# Fitting a helical minibinder to a rhodanese-like domain

How do you cover a surface that mixes oily side chains, charged groups and loop backbone? Burying hydrocarbon is usually favorable, but a polar group stripped of water needs a new partner. That is the problem at this site on a rhodanese-like domain-containing protein from Sphingobacterium. All structures and binding effects here are computed rather than measured.

Target: MALEATGAVILDARSSEEFKAGYIPKSIHIGWKGPFKIWVQKIFMDKHQPIIYVADHSSITLVFEMLTELGYTQVLGYLHDGVDSYKKQYLLNTVDEVDAATYLDLSTKGQIIDVRSEKEFAEGHIDNAMNFPLKDLGNFNINLPEYNNYYVQCLSGYRSMIAISILKAKGIENVVNIKGGYQALKKIKEEK

Starting binder, 63 residues: DEEKLIFFLSVQSLIELYKNGKISKEEFEKKFKIVVLVFSGNGKNYEKLVKIAEKLFEKIKKQ

The predicted pose of the binder on its target:
Amino acid sequence: MALEATGAVILDARSSEEFKAGYIPKSIHIGWKGPFKIWVQKIFMDKHQPIIYVADHSSITLVFEMLTELGYTQVLGYLHDGVDSYKKQYLLNTVDEVDAATYLDLSTKGQIIDVRSEKEFAEGHIDNAMNFPLKDLGNFNINLPEYNNYYVQCLSGYRSMIAISILKAKGIENVVNIKGGYQALKKIKEEK
Amino acid sequence: DEEKLIFFLSVQSLIELYKNGKISKEEFEKKFKIVVLVFSGNGKNYEKLVKIAEKLFEKIKKQ
Repeated sequence: MALEATGAVILDARSSEEFKAGYIPKSIHIGWKGPFKIWVQKIFMDKHQPIIYVADHSSITLVFEMLTELGYTQVLGYLHDGVDSYKKQYLLNTVDEVDAATYLDLSTKGQIIDVRSEKEFAEGHIDNAMNFPLKDLGNFNINLPEYNNYYVQCLSGYRSMIAISILKAKGIENVVNIKGGYQALKKIKEEK
Repeated sequence: DEEKLIFFLSVQSLIELYKNGKISKEEFEKKFKIVVLVFSGNGKNYEKLVKIAEKLFEKIKKQ
């Protein structure tokens, strides 16, 4: 939805914890408390994309002002009461998550998807990780091999939640976040 | 339906931004037109959505 040429997208700028606990299906998550300015522009390259956003009360005006400053021409407002009215009538989606230690102990690890840049991946990555940089997921031309589960990681967690929201919006629901990303995975493997 | 709920909440938020001085009357009117066009589809729901939004706008004038 958010990556389509038509229609409105719901941009969920709440925390990653709030998003994973319950969000309106097909919403794209880009957390306000992080590099929002950078990533909103990389994900929504079309400045005419109609956007309706969700944000914490304290951030509602700031998100609006930032999107306007960046030149988005069709900021259609926000959901007045966040997800509260929606969840009274409709089911919210959620994001599954595992910590790095739990992931490393899995008997069947599935396919790990590293959404860091090509440079970060080349400098070091988890064995058998597939590199799909987040900047490239926004183009709607994602071809993943068939697996029971995909485990998504970035450096520390911000980018992976964006990536997961995009993948789920495309109908790839069998995705799990690795909490703490590559930093957490590397730390545990080096301590063995 | 989901679409009508999201439309209603979106229009309500634009009204709040206008009342709180965050957008001008001209900006509100421009964005209001865009919201109605986006949610109308091929114009099938255009008149219904305009009526809903106009009732909300009248509530703003009353405070």

Each mutant carries one substitution in the binder and is compared with the parent sequence, the best design so far.

## The first helix and the following loop

What does leucine in place of Gln12 do to affinity? Prediction: it lowers it sharply. Glutamine rests against the target's His80, whereas the mutant has no reliable modelled pose. This spot may need a polar side chain, though the contacts cannot establish why.

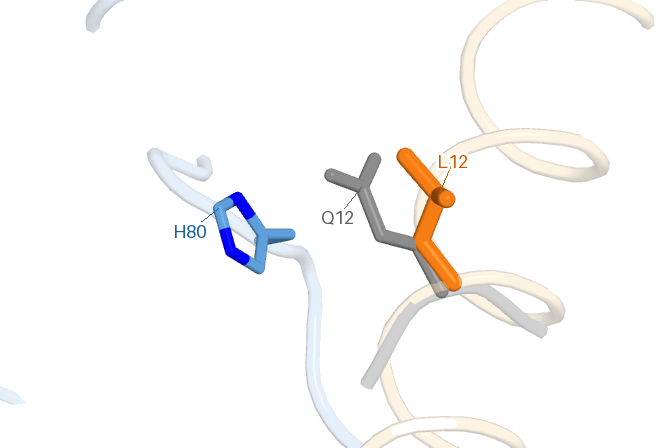
Leucine in place of Gln12 beside target His80, with the old side chain gray, the new one orange and target residues blue. Throughout, dashed lines are the polar contacts of just the one model drawn; the description keeps to bonds found in a majority of the models.

Does phenylalanine in place of Glu2 make the binder bind better? Prediction: no, it binds worse. Both residues lie against the target's Tyr86 and Tyr90 and reach Tyr90 with a backbone hydrogen bond, but only glutamate hydrogen-bonds to Tyr86. Nearby, binder Ile6 gains target Leu79 while binder Leu5 loses Tyr90. The ring apparently cannot repay these losses.

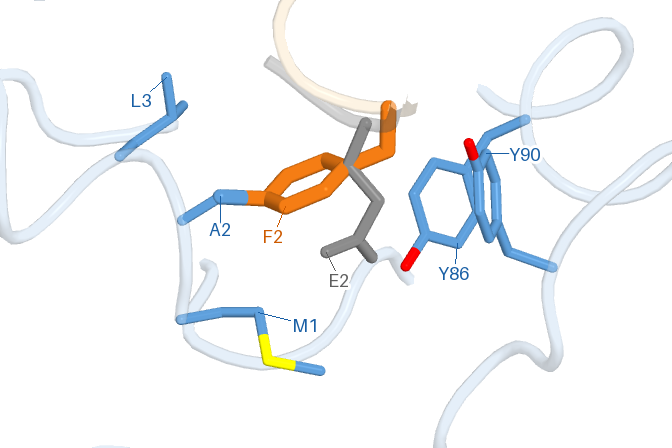
Phenylalanine in place of Glu2, with target Tyr86 and Tyr90.

Suppose the loop had glutamine in place of Lys22. Would this be a poorer binder? Prediction: yes, a poorer one. Lysine packs against the target's Thr61, which the shorter, uncharged glutamine only grazes. Lost reach or charge may be responsible, and a new hydrogen bond from binder Glu16 to target His80 does not compensate.

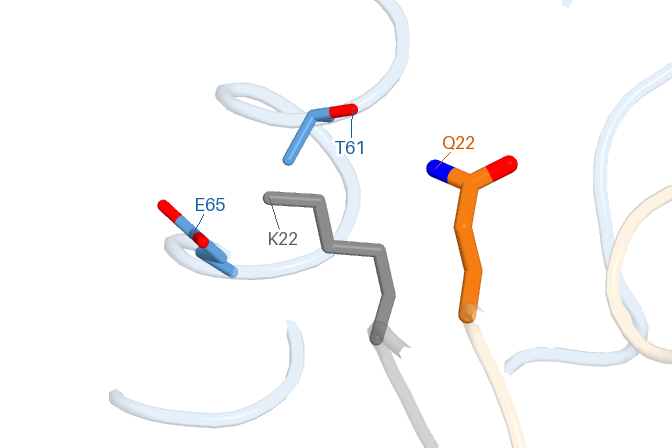
Glutamine in place of Lys22, with target Thr61 and Glu65.

## Both helices along the target's long loop

Does valine in place of Ile34, in the second helix, hurt binding? Prediction: no, it is essentially neutral. Valine keeps isoleucine's contacts with the target's Gln74 and Leu76, so the extra carbon seems to contribute little. The parent sequence stays.

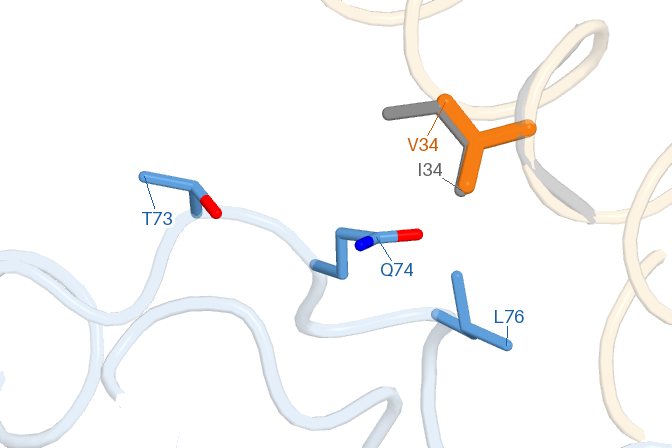
Valine in place of Ile34, with target Thr73, Gln74 and Leu76.

Is glutamate in place of Ser13, in the first helix, a downgrade? Prediction: yes, a severe one. Serine sits against the target's Tyr78 and hydrogen-bonds to its backbone. With glutamate, no convincing complex emerges. A larger side chain probably cannot fit so close to the target's main chain.

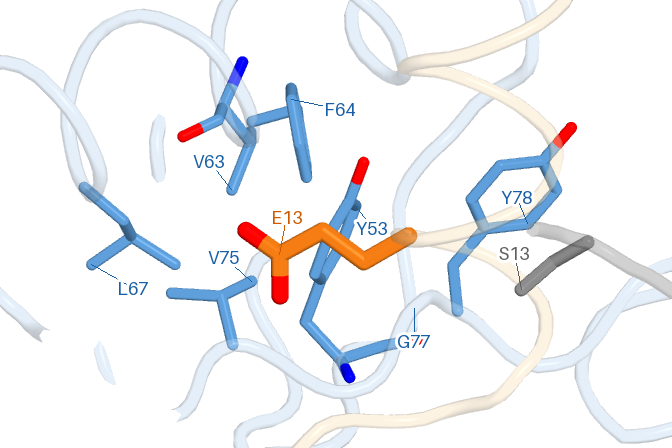
Glutamate in place of Ser13, laid onto the parent's pose, with target Phe64, Gly77 and Tyr78.

One turn earlier, how does glutamine in place of Leu9 change affinity? Prediction: it raises it greatly. Leucine simply leans on the target's Leu79 and Ser85. Glutamine keeps the Leu79 contact and hydrogen-bonds to the backbone of His80 and Asp81, and to the Asp81 and Ser85 side chains. Its amide can both donate and accept, which likely suits this polar niche. This mutant becomes the parent sequence.

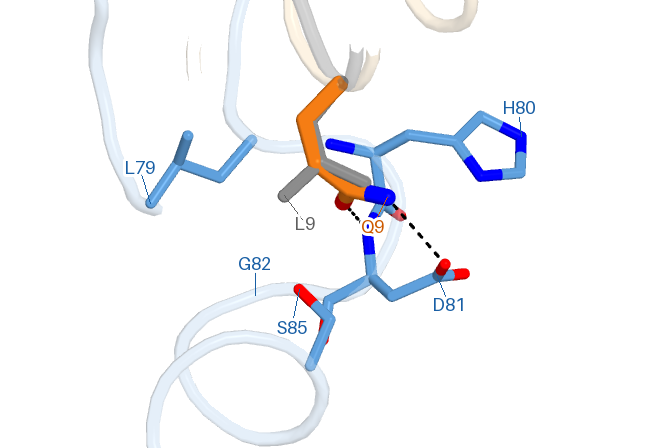
Glutamine in place of Leu9, with target Leu79, His80, Asp81 and Ser85.

Does valine in place of Leu5, near the binder's N-terminus, improve binding? Prediction: no, it weakens it. Leucine spans the target's Tyr86 and Tyr90, while valine touches Ser85 and Tyr86. It seems too short to cover both rings.

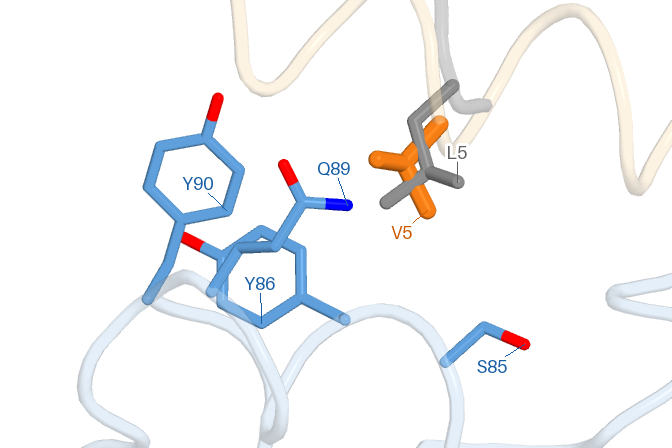
Valine in place of Leu5, with target Ser85, Tyr86 and Tyr90.

Suppose we put tyrosine in place of Ile34. Would binding be poorer? Prediction: yes. Isoleucine's packing on the target's Gln74 and Leu76 gives way to glancing contact with Thr73 and Leu76. Binder Val38 also loses target Pro50, although binder Gln12 gains a hydrogen bond to target His80. The bulky ring appears to sit badly here.

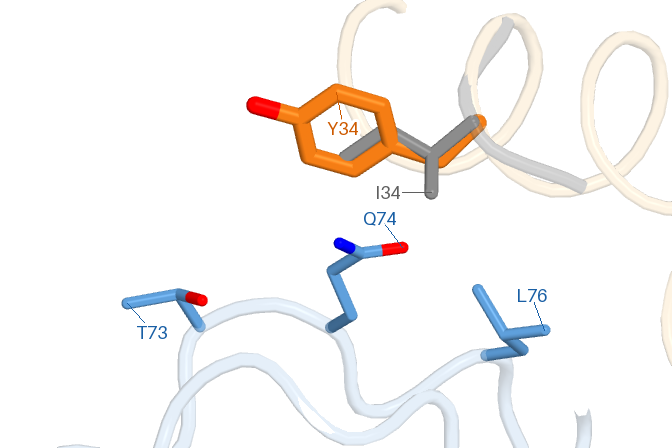
Tyrosine in place of Ile34, with target Thr73, Gln74 and Leu76.

Does lysine in place of Glu16, late in the first helix, harm binding? Prediction: yes, badly, and the mutant finds no dependable pose. Glutamate only brushes the target's Tyr78 and His80, so the contacts do not explain the size of the loss. Charge reversal is a possible cause.

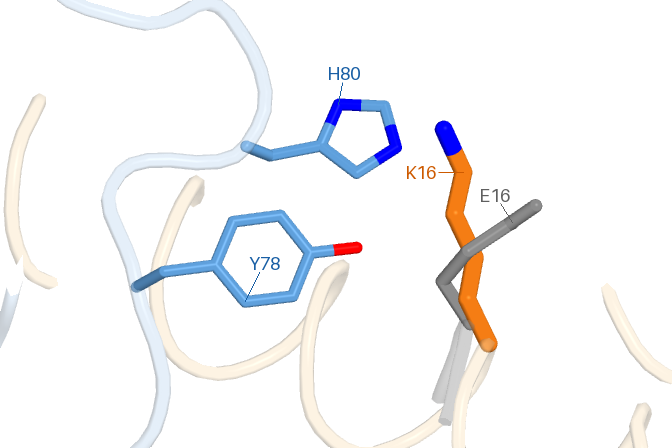
Lysine in place of Glu16, laid onto the parent's pose, with target Tyr78 and His80.

Should methionine in place of Ile6, early in that helix, count as a downgrade? Prediction: yes, a large one. Isoleucine contacts the target's Leu3 and Leu79, and methionine keeps both while adding Ile10 and Tyr86. Touching more of the target need not help. Perhaps the longer, more flexible chain crowds this hydrophobic patch, but the contacts alone give no answer.

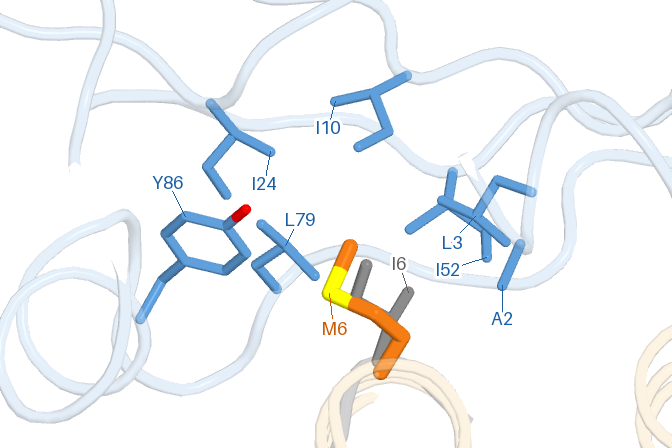
Methionine in place of Ile6, with target Leu3, Ile10, Leu79 and Tyr86.

What does threonine in place of Ser13 do to affinity? Prediction: it lowers it drastically. Serine bonds to the backbone of the target's Tyr78 and nestles against Tyr78 and His80. Threonine retains a hydroxyl, yet its binding mode cannot be modelled with confidence. Together with glutamate, this suggests there is no room for even an added methyl group.

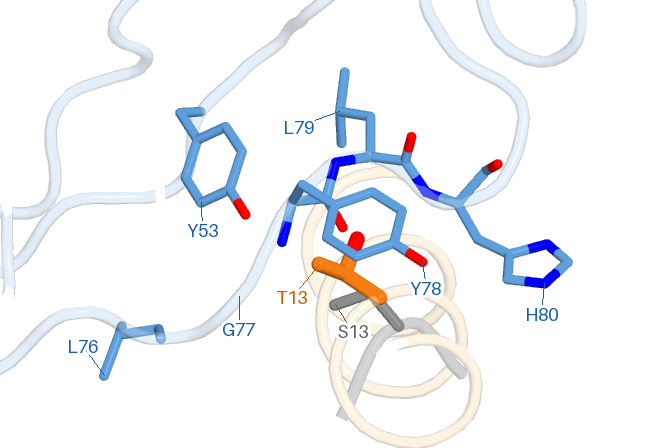
Threonine in place of Ser13, laid onto the parent's pose, with target Gly77, Tyr78 and His80.

## The face of the second helix

Does glutamine in place of Ile34 strengthen binding? Prediction: yes, binding goes up. Glutamine gives up the target's Leu76, stays against Gln74 and forms a hydrogen bond to the backbone of Thr73. Neither valine nor tyrosine makes that bond, so it plausibly accounts for the gain. This mutant, which also carries Gln9, is the new parent sequence.

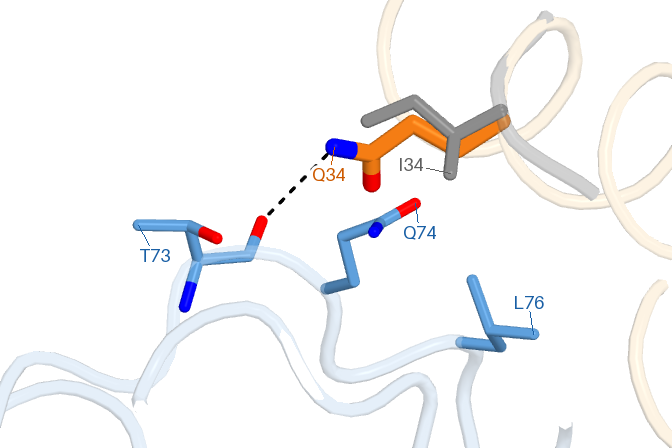
Glutamine in place of Ile34, with target Thr73, Gln74 and Leu76.

Suppose we then had methionine in place of Gln34. Would the binder be poorer? Prediction: yes. Methionine, similar in length, lies along the target's Thr73, Gln74 and Leu76 but loses the bond to the Thr73 backbone. A hydrogen bond appearing between binder Gln12 and target His80 does not rescue it. The amide, more than the reach, seems to matter.

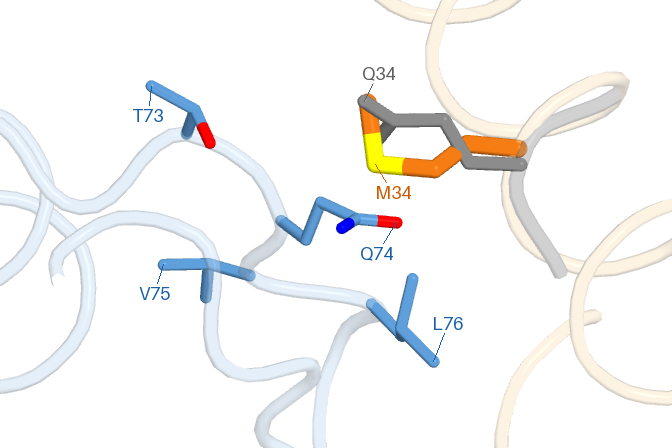
Methionine in place of Gln34, with target Thr73, Gln74 and Leu76.

Farther along this helix, does alanine in place of Asn42 hurt? Prediction: yes, binding suffers. Asparagine covers the target's Ala5 and Thr6, whereas alanine reaches only Ala5. Uncovering Thr6 is the likely cost.

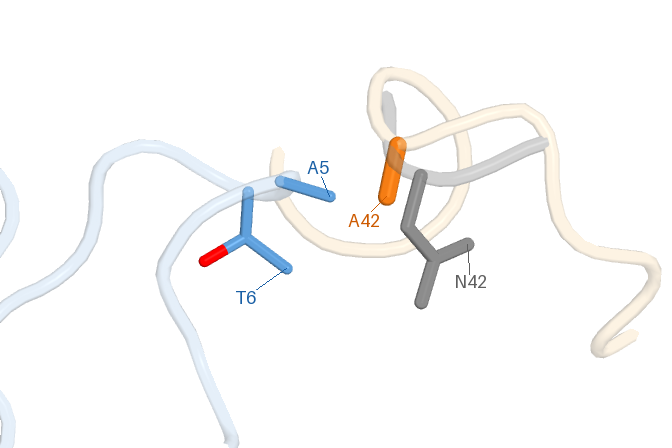
Alanine in place of Asn42, with target Ala5 and Thr6.

Is arginine in place of Lys31 a step down? Prediction: yes, a step down. Both are positively charged and hydrogen-bond to the backbone of the target's Val75, but only lysine also packs on Phe64. Binder Gln12 again gains a bond to target His80. The lost contact suggests that lysine's hydrocarbon stem is useful alongside its charged tip.

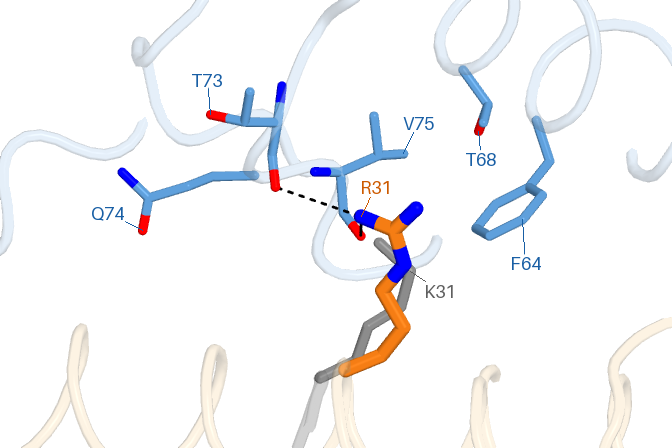
Arginine in place of Lys31, with target Phe64 and Val75.

How does glycine in place of Val35 affect affinity? Prediction: it lowers it steeply, leaving no trustworthy pose. Valine presses on the target's Leu76. Glycine has no side chain to do so and also tends to destabilize helices, and either effect could contribute.

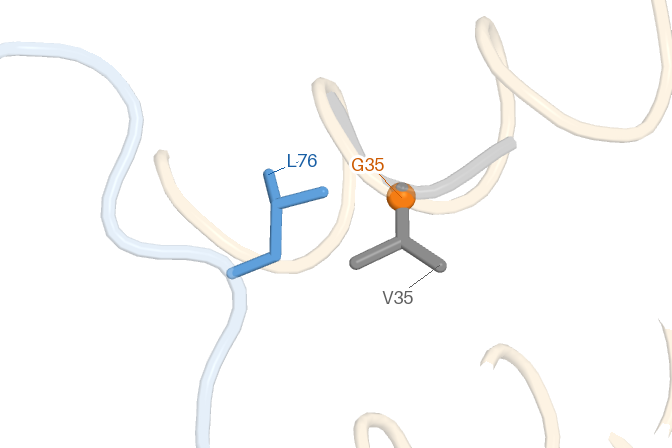
Glycine in place of Val35, laid onto the parent's pose, with target Leu76.

## The whole interface

The best design has glutamine in place of both Leu9 and Ile34, and is predicted to bind far better than the starting binder, with a confidently modelled interface.

Final binder: DEEKLIFFQSVQSLIELYKNGKISKEEFEKKFKQVVLVFSGNGKNYEKLVKIAEKLFEKIKKQ

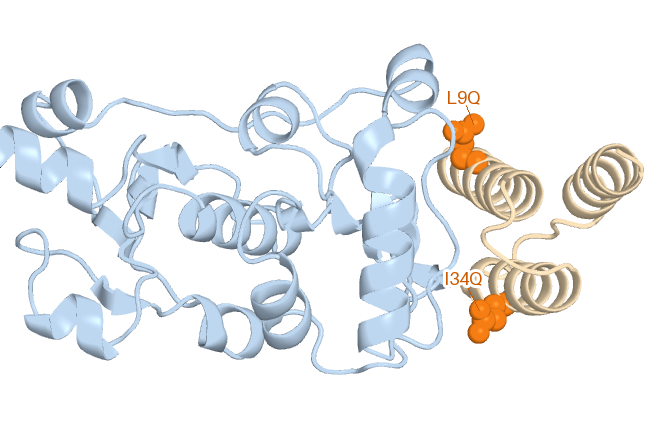
The final complex, with the target pale blue, the binder pale orange and the side chains that differ from the start as orange spheres.

So what does this target want? The predictions favor side chains that hydrogen-bond to its loop backbone. These are the binder's Gln9 at target His80 and Asp81, a small Ser13 at Tyr78, Lys31 at Val75 and Gln34 at Thr73. Binder Ser10 likewise bonds to the backbone of target Leu76, though it is untested.

Around these bonds, the predictions favor well-fitted aliphatic side chains: Leu5 across the target's Tyr86 and Tyr90, Ile6 against Leu3 and Leu79, and Val35 on Leu76. At the edges, they favor keeping the binder's polar Glu2, Gln12, Glu16, Lys22 and Asn42.

They argue against enlarging binder position 13, shortening 5, 35 or 42, and putting methionine at 6, lysine at 16 or arginine at 31. They also disfavor hydrophobic replacements for the polar residues at 2, 9, 12 and 34, even where the replacement touches more of the target.